Client: The target is the HPr kinase/phosphorylase C-terminal domain-containing protein: MSESLFVLPAAGVTLAEVNRQHLLLVPEKELLFSATPPVAEAWAGFELGIASVRLDAAAVAGGGILSDLIRIGALEPLATTSGPARVGCSETVGLAGVHIGLAFEDEALREVLMPCFAHLSVAPRRADDHIVVQRDGDLIGMARRGEDIDWVAPHEAVPLLKIKMTEVLFDHTQHIMLHAALLERNGRGLLLLGDAGAGKSTLATALEEAGFALLSDDIVLLARTGEVAALPFPVTLKEGSWALLGHRRDEIEGAAEHRRPDALNVRYLGLTSDVGWKSVGWVLKLDRRQDGAASVEELTLSVTFAALLGAAWSGEEAMSPEVFEAMTGCLDGAEAGRLEYSDLPRALEAVSRFCTG

The starting minibinder is: MVEVELRYRDGRRRYRAYVRRLRPSRDGKSRYVIRFDEGNQFVTLFVDLEDDGDNEVDLSPRQLRRLRRRFGRDVERLRVRLDD

Here is the predicted structure of the unmutated complex.
């Protein structure tokens, strides 16, 4: 059984055309090459994700253009797998100014995974990072550049790809990432903040019945301007909420069931993609109770700021002047409250009364 | 759920995490997923561990950065004890 290599463009490698000649910079090796047209063409295909190739390891050892590109460090072998060399297919996805190259071993893998993410597809271009998707029997394997392959069952593959894409975003984004839901009404954003188990995704989906457009249930980007944008992954509904959302019942019942790495069963619902930045008009900190009436209690600025900071994915400098400016800009002009509730219908009424204008 | 230990420069803290064996890997180990279930954020790690015993997890630079992003910049090591 032959061994094969899946190759990806190495970080920072750049091809430039000067006076109809080509130079290839390999920065980690501090090498600069004069590239012939065949070498330049081969490199450009990999850089743009158009060429997605599993190479026969023996053929690479025998020499040639691809072998030379690997030897000089322009192409990085990701993993050795059993199976024949073959040409796969690829996608480029765009998320928050970050571009991710997805390389699939075959079209069947692309067809399994891309329906949940097709709205993120963009024209081929240089990617900031790459994820390779391979097959081994009934298993689907995924790896980022520089990581080992993670093998999962088919019904675990979509959650795994979402995780890998989110990790790329954490490594490359220039924006603050908030664990929050984002909705919109009349051009103004509503942020929902809450700890795990507070029912954020369920309430966010239910608010569609109160006239809100659901933009994101999980990840929201915060810019230095204080504006926010949805990260438009499909809505993730855990098993306990499937029966609670009657307006989406037929869609939920028809949706495929997936299994997250933490063994939770989820279904994904579609969203209208919206890549625009919004001003935040309202912030609600969720306080789900076992029983009782729904209400919104106004929050002080200091409590609201603490809740927003707690929703941010922390970095080495959790409170820098830049983070402070972004968060204060986000809250400027926004009304903030604590939503206490025990059932969805009453929560919708309380939110509708709070979110006027 | 399994109790795991994060070691800091000046101490240690225990956390609850979901830990699941996925498949055999290399060197007598298995591939595991570890997912921390704390607060409104979580970290997912895929690592190789011995199936039975006390593991000091071999963290990649990316994995360590993700732990530090969630649990603080002084995080240095992750230990996981697995029982049958």
């Amino acid at each position: 059984m032959s061994e094969s290599l899946f190759v990806l463009p190495a970080a920072g490698v750049t091809l430039a055309e000067v006076n109809r000649q080509h130079l290839l910079l390999v920065p980690e090796k501090e090498l600069l090459f004069s590239a012939t047209p065949p070498v330049a063409e081969a490199w450009a295909g990999f850089e743009l994700g158009i060429a997605s190739v599993r190479l026969d390891a023996a053929a690479v050892a025998g020499g040639g253009i691809l072998s030379d590109l690997i030897r000089i460090g322009a192409l990085e072998p990701l993993a050795t797998t059993s199976g024949p060399a073959r040409v796969g297919c690829s996608e480029t996805v765009g998320l928050a100014g970050v571009h991710i190259g997805l390389a699939f071993e075959d079209e069947a893998l692309r067809e399994v995974l891309m329906p949940c993410f097709a709205h993120l597809s963009v024209a081929p271009r240089r990617a900031d990072d790459h994820i390779v998707v391979q097959r081994d029997g009934d298993l689907i394997g995924m790896a980022r550049r520089g990581e080992d392959i993670d093998w999962v069952a088919p019904h675990e593959a979509v959650p795994l790809l979402k995780i890998k894409m989110t990790e790329v975003l954490f490594d490359h984004t220039q924006h603050i990432m908030l664990h929050a839901a984002l909705l919109e009404r009349n051009g103004r954003g509503l942020l929902l903040l809450g700890d795990a188990g507070a029912g954020k995704s369920t309430l966010a989906t239910a608010l569609e019945e109160a006239g809100f457009a659901l933009l994101s249930d999980d990840i929201v980007l915060l810019a230095r301007t204080g504006e926010v944008a949805a990260l438009p992954f499909p809505v993730t509904l855990k098993e306990g909420s499937w029966a609670l959302l009657g307006h989406r019942r037929d869609e939920i019942e028809g949706a495929a069931e997936h299994r997250r790495p933490d063994a939770l069963n989820v279904r994904y619902l579609g969203l209208t993609s919206d890549v625009g930045w919004k001003s935040v008009g309202w912030v609600l900190k969720l306080d789900r109770r076992q029983d009782g009436a729904a209400s919104v209690e106004e929050l002080t600025l200091s409590v609201t700021f603490a809740a927003l900071l707690g929703a941010a994915w922390s970095g080495e400098e959790a409170m820098s002047p830049e983070v402070f400016e972004a968060m204060t800009g986000c809250l400027d002009g926004a009304e903030a409250g604590r939503l206490e509730y025990s059932d969805l219908p009453r929560a919708l009424e309380a939110v509708s009364r709070f979110c006027t204008g | 759920m399994v109790e795991v230990e994060l070691r800091y420069r000046d101490g240690r803290r225990r956390y609850r995490a979901y830990v699941r064996r996925l498949r055999p890997s290399r060197d007598g180990k298995s591939r595991y997923v570890i997912r921390f279930d704390e607060g409104n954020q979580f970290v997912t790690l895929f690592v190789d561990l011995e199936d039975d015993g006390d593991n000091e997890v071999d963290l990649s630079p990316r994995q360590l950065r993700r732990l530090r992003r969630r649990f603080g910049r002084d995080v240095e090591r992750l230990r996981v004890r697995l029982d049958d």

Consultant: All structures and effects here are computed from models of the binding interface, not measured.

Client: What do Thr44Ile and Arg66Trp do to the binder?

Consultant: They come out ahead in the prediction. On the binder's helix, Arg66 forms salt bridges with the target's Glu147 and Glu167 but sits near its positive Arg144. Trp66 avoids that repulsion, lies against target Glu167, Phe170 and Asp171, and hydrogen-bonds to Asp171. Strand position 44 only grazes target Ile163 and Glu167, before and after. Neither substitution earns sole credit, and both carry forward.

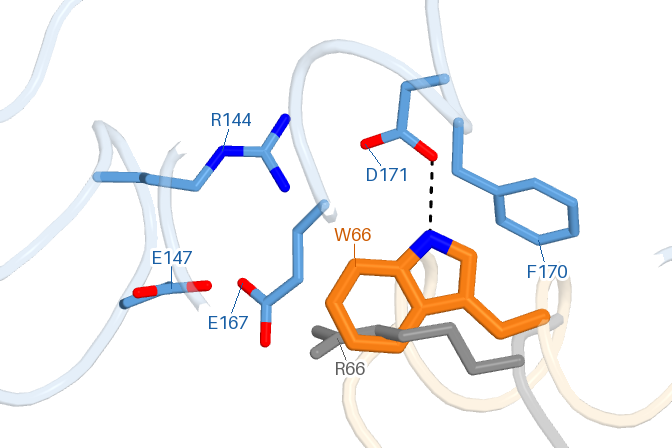
Arg66Trp near target Glu167, Phe170 and Asp171, with the old side chain gray, the new one orange and target residues blue. Here and below, any dashes link polar atoms that lie close in one sampled model; the text goes by what most predictions agree on, which may be fewer bonds.

Client: What about Tyr18Ile, Asn40Glu and Arg62Tyr?

Consultant: They fall far behind the best design so far, with no reliable predicted pose. The binder's Arg62 pairs with target Glu147 and Asp171, and its Tyr18 hydrogen-bonds to the backbone of target Asp262, while Asn40 contributes little. Neither replacement can reproduce those interactions, a plausible cause.

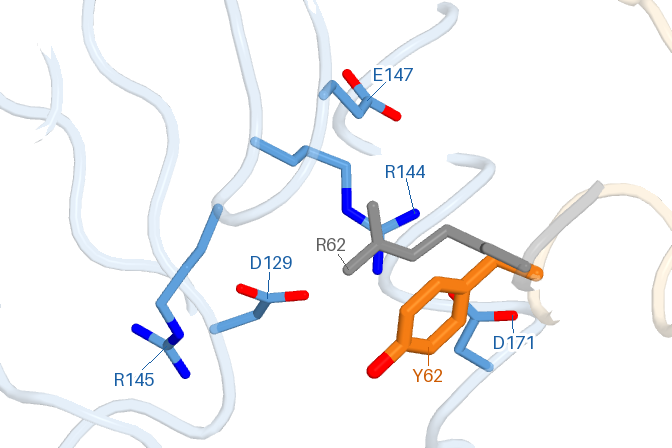
Arg62Tyr overlaid on the earlier pose, near target Arg144, Glu147 and Asp171.

Client: And Asp48Asn?

Consultant: It is predicted to be beneficial, and is kept. The binder's Asp48, on a strand, sits near the target's Asp148. Neutral asparagine only brushes that residue, so relief of charge repulsion is the likely explanation. Binder Phe42 also gains contact with target His179.

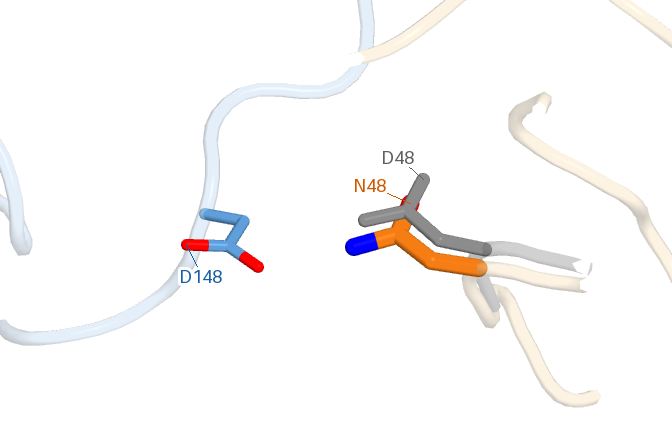
Asp48Asn beside target Asp148.

Client: How do Gly39Asn and Trp66Arg fare?

Consultant: This step comes out behind. In a binder loop, Asn39 presses on target Asp195, which glycine only skims. Arg66 forms a salt bridge with target Glu167, but loses tryptophan's contacts with Phe170 and Asp171 and again approaches Arg144. Either substitution could be responsible.

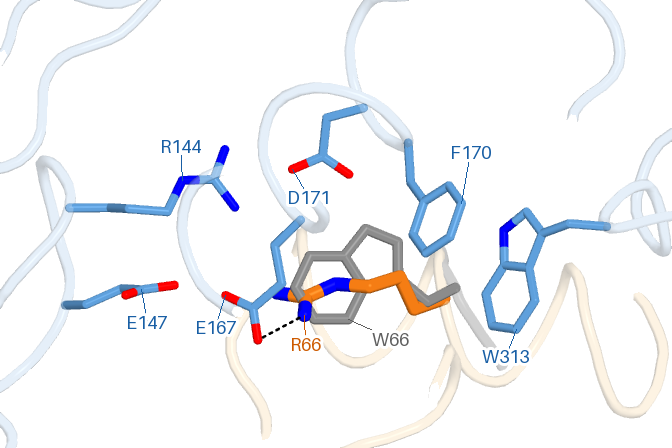
Trp66Arg near target Arg144, Glu167, Phe170 and Trp313.

Client: What happens with Gln41Pro?

Consultant: It is predicted to be neutral, so Gln41 stays. In this binder loop, proline retains the contact with target Trp313 and adds His179, Ala311 and Ala312. Neighboring Phe42 loses its contact with His179, which may offset the gain.

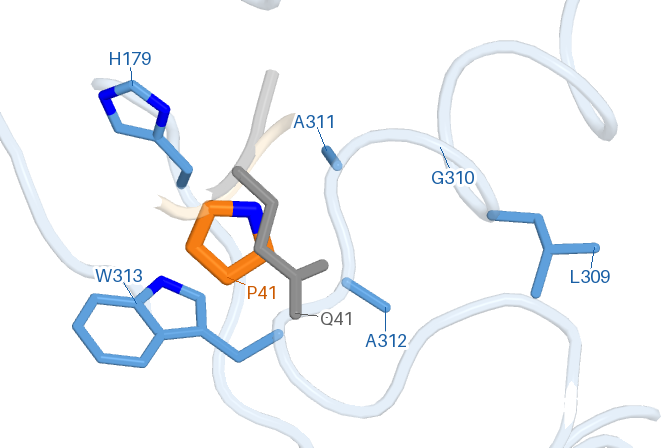
Gln41Pro near target His179, Ala311, Ala312 and Trp313.

Client: And Arg69Val?

Consultant: The prediction puts it behind. On the binder's helix, Arg69 rests against target Phe170 and hydrogen-bonds to its backbone. Valine preserves the packing, but its side chain cannot donate that bond, which probably matters. Binder Phe42 also loses target His179.

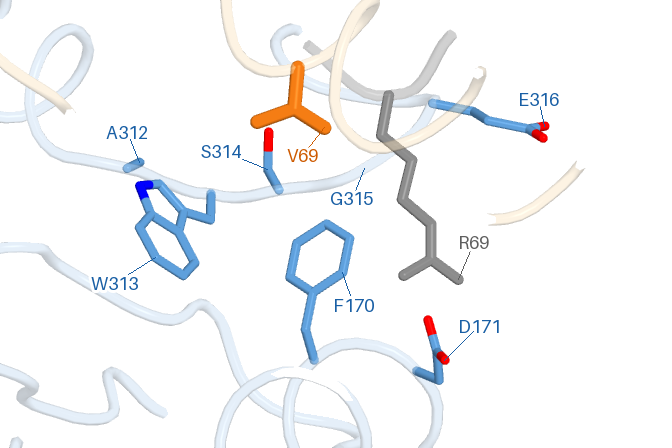
Arg69Val near target Phe170 and Asp171.

Client: What of Arg62Asp with Arg69Ser?

Consultant: They are predicted to be strongly deleterious, and no dependable pose emerges. Aspartate would put a negative charge where the binder's Arg62 pairs with target Glu147 and Asp171. Serine is probably too short to replace Arg69 against target Phe170.

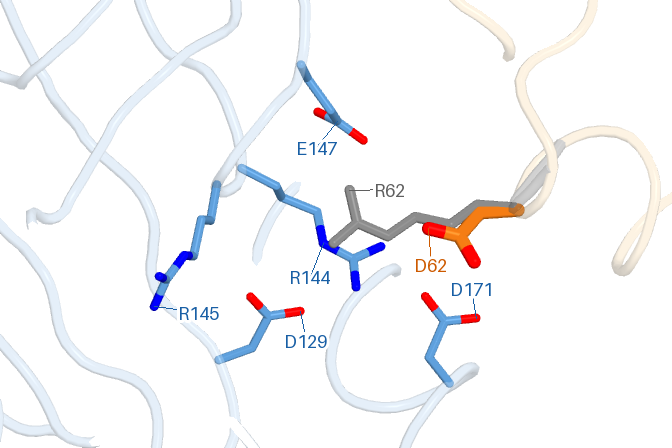
Arg62Asp overlaid on the earlier pose, near target Asp129, Glu147 and Asp171.

Client: How about Arg20Phe, Phe42Ile and Arg62Glu?

Consultant: These land far behind in the prediction, without a trustworthy pose. Binder position 62 again turns negative beside acidic partners. The step also removes binder Arg20's salt bridge to target Glu156 and the Phe42 ring that meets target His179, so the blame cannot be apportioned.

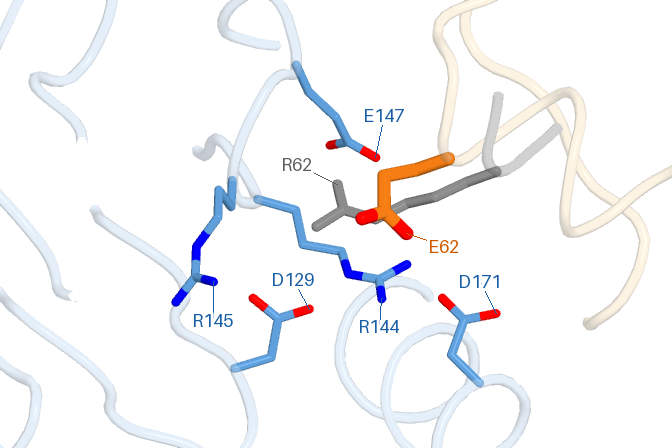
Arg62Glu near target Asp129, Glu147 and Asp171.

Client: What do Asn40His, Arg65Gln and Trp66Arg give?

Consultant: Together they come out ahead, and all three carry forward. The binder's His40 gives up asparagine's contacts around target His179 and Asp195, and Gln65 gives up a salt bridge to target Asp171. Arg66 now pairs with both Asp171 and Glu167 while lying against Phe170. Elsewhere, binder Arg26 gains a salt bridge to target Asp136, and Leu22 meets target Asp150.

Since Trp66Arg also appears in a losing step, its value may depend on context. Perhaps removing Arg65 frees the target's Asp171 for it.

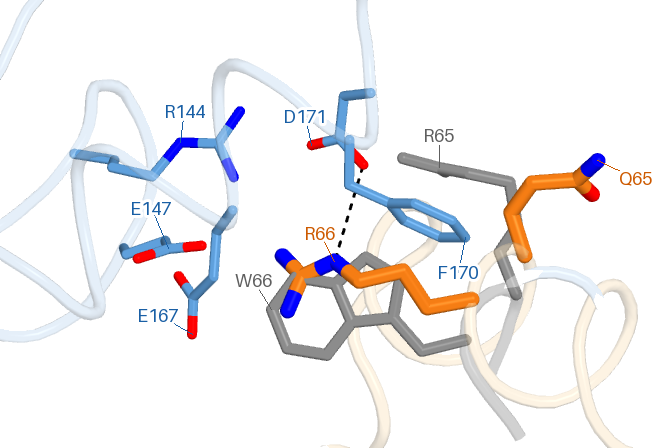
Trp66Arg and Arg65Gln near target Glu167, Phe170 and Asp171.

Client: And Asn48Lys with Gly72His?

Consultant: The pair is predicted to be strongly deleterious. In the best design so far, Asn48 hydrogen-bonds to target Asp148. Lysine finds no lasting contact despite its complementary charge, and binder Lys29 loses its own salt bridge to Asp148. His72 reaches target Ala318, but replacing a flexible glycine may strain the binder's loop.

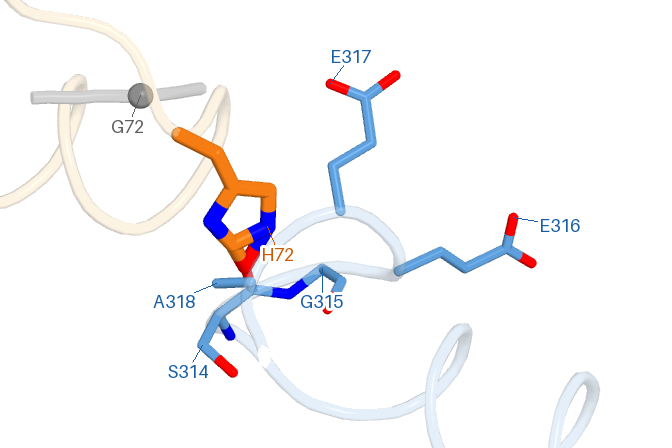
Gly72His near target Glu317 and Ala318.

Client: What about Tyr18Met, Phe46Trp and Arg73His?

Consultant: They come out far behind. The binder's Met18 still meets target Asp262, Trp46 keeps phenylalanine's partners (target Asp150, Leu160, Ile163 and Pro261), and His73 loses only a marginal contact. Those contacts hardly explain the drop, though binder Arg23 also loses its salt bridge to target Glu156.

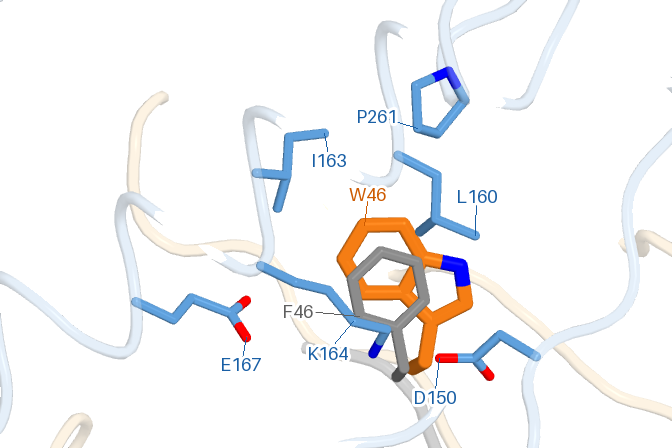
Phe46Trp among target Asp150, Leu160, Ile163 and Pro261.

Client: How do Phe46Val and Phe71Arg compare?

Consultant: The prediction places them far behind, with no credible pose. Valine is probably too small to span the largely hydrophobic target patch under the binder's Phe46. Binder Phe71 scarcely reaches the target, but arginine there could disturb the binder's own fold.

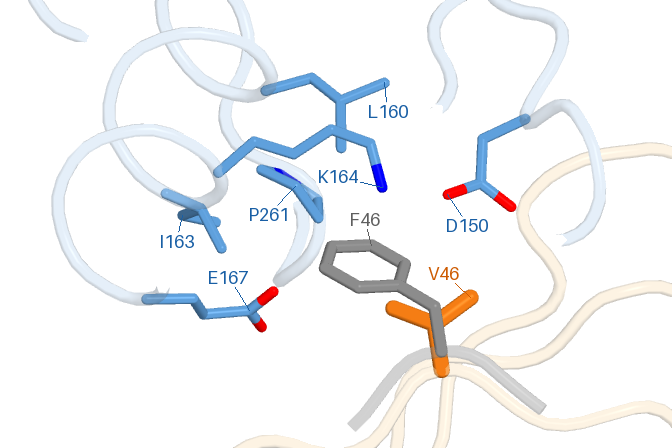
Phe46Val among target Leu160, Ile163 and Pro261.

Client: And Tyr18Phe, Gln41Asp and Val43Leu?

Consultant: This combination is predicted to be deleterious. The binder's Phe18 keeps the contact with target Asp262, and Leu43 gains one with target Trp313. Asp41 trades contact with target Ala196 for a salt bridge to Lys238, but approaches the target's negative Asp218. That repulsion may contribute, as may the lost contacts of binder Leu22 and Arg26.

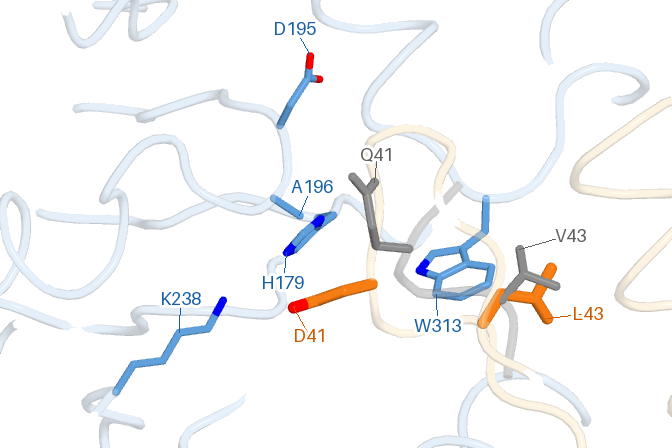
Gln41Asp and Val43Leu near target Ala196, Lys238 and Trp313.

Client: What do Gln41His, Arg62Leu and Arg73Glu do?

Consultant: They come out far behind, and the predicted pose is unreliable. Leucine cannot maintain binder Arg62's salt bridges to target Asp129 and Glu147, or its hydrogen bond to the Arg145 backbone. That seems the likeliest cause, since binder Gln41 and Arg73 make only modest contacts.

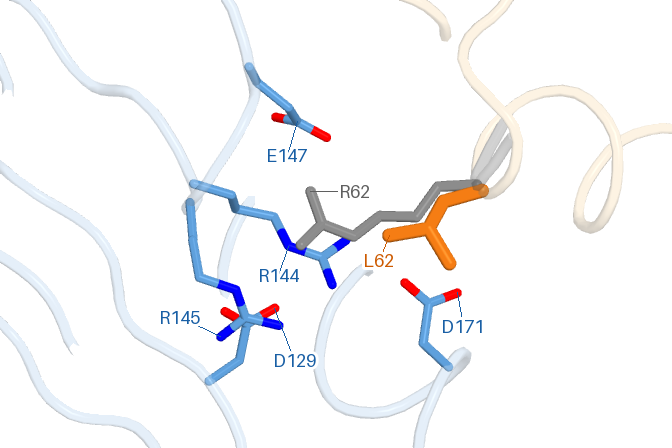
Arg62Leu overlaid on the earlier pose, near target Asp129, Arg145 and Glu147.

Client: Which design is best overall?

Consultant: The one carrying Asn40His, Thr44Ile, Asp48Asn and Arg65Gln, with Arg66 restored. It comes out far ahead of the start, with a confidently predicted interface.

Its sequence is: MVEVELRYRDGRRRYRAYVRRLRPSRDGKSRYVIRFDEGHQFVILFVNLEDDGDNEVDLSPRQLQRLRRRFGRDVERLRVRLDD

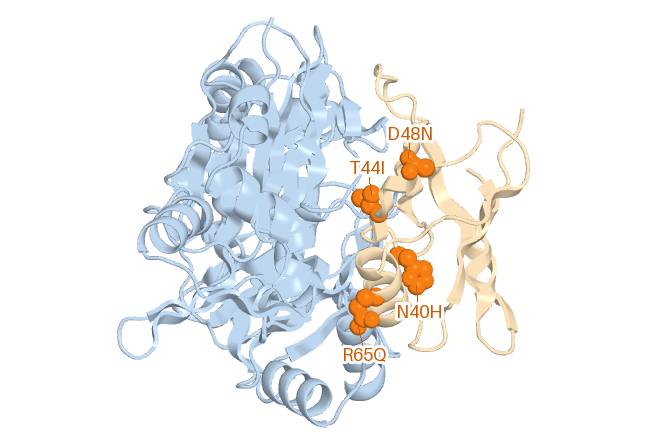
The final complex, with the target pale blue, the binder pale orange and side chains differing from the start as orange spheres.

Client: What does this target want from a binder?

Consultant: The predictions favor positive side chains facing its acidic patches: binder Arg62 at target Asp129 and Glu147, Arg66 at Glu167 and Asp171, Arg20 and Arg23 at Glu156, and Lys29 and Arg31 at Asp148. Position 66 also accommodates tryptophan. They favor binder Phe46 over target Leu160, Ile163 and Pro261, a long hydrogen-bond donor like Arg69 at target Phe170, and neutral Asn48 beside target Asp148.

They argue against an acid at binder position 48 or valine at 69. Every step replacing Arg62 or Phe46 falls far behind, though always alongside other substitutions, so both look safest left alone.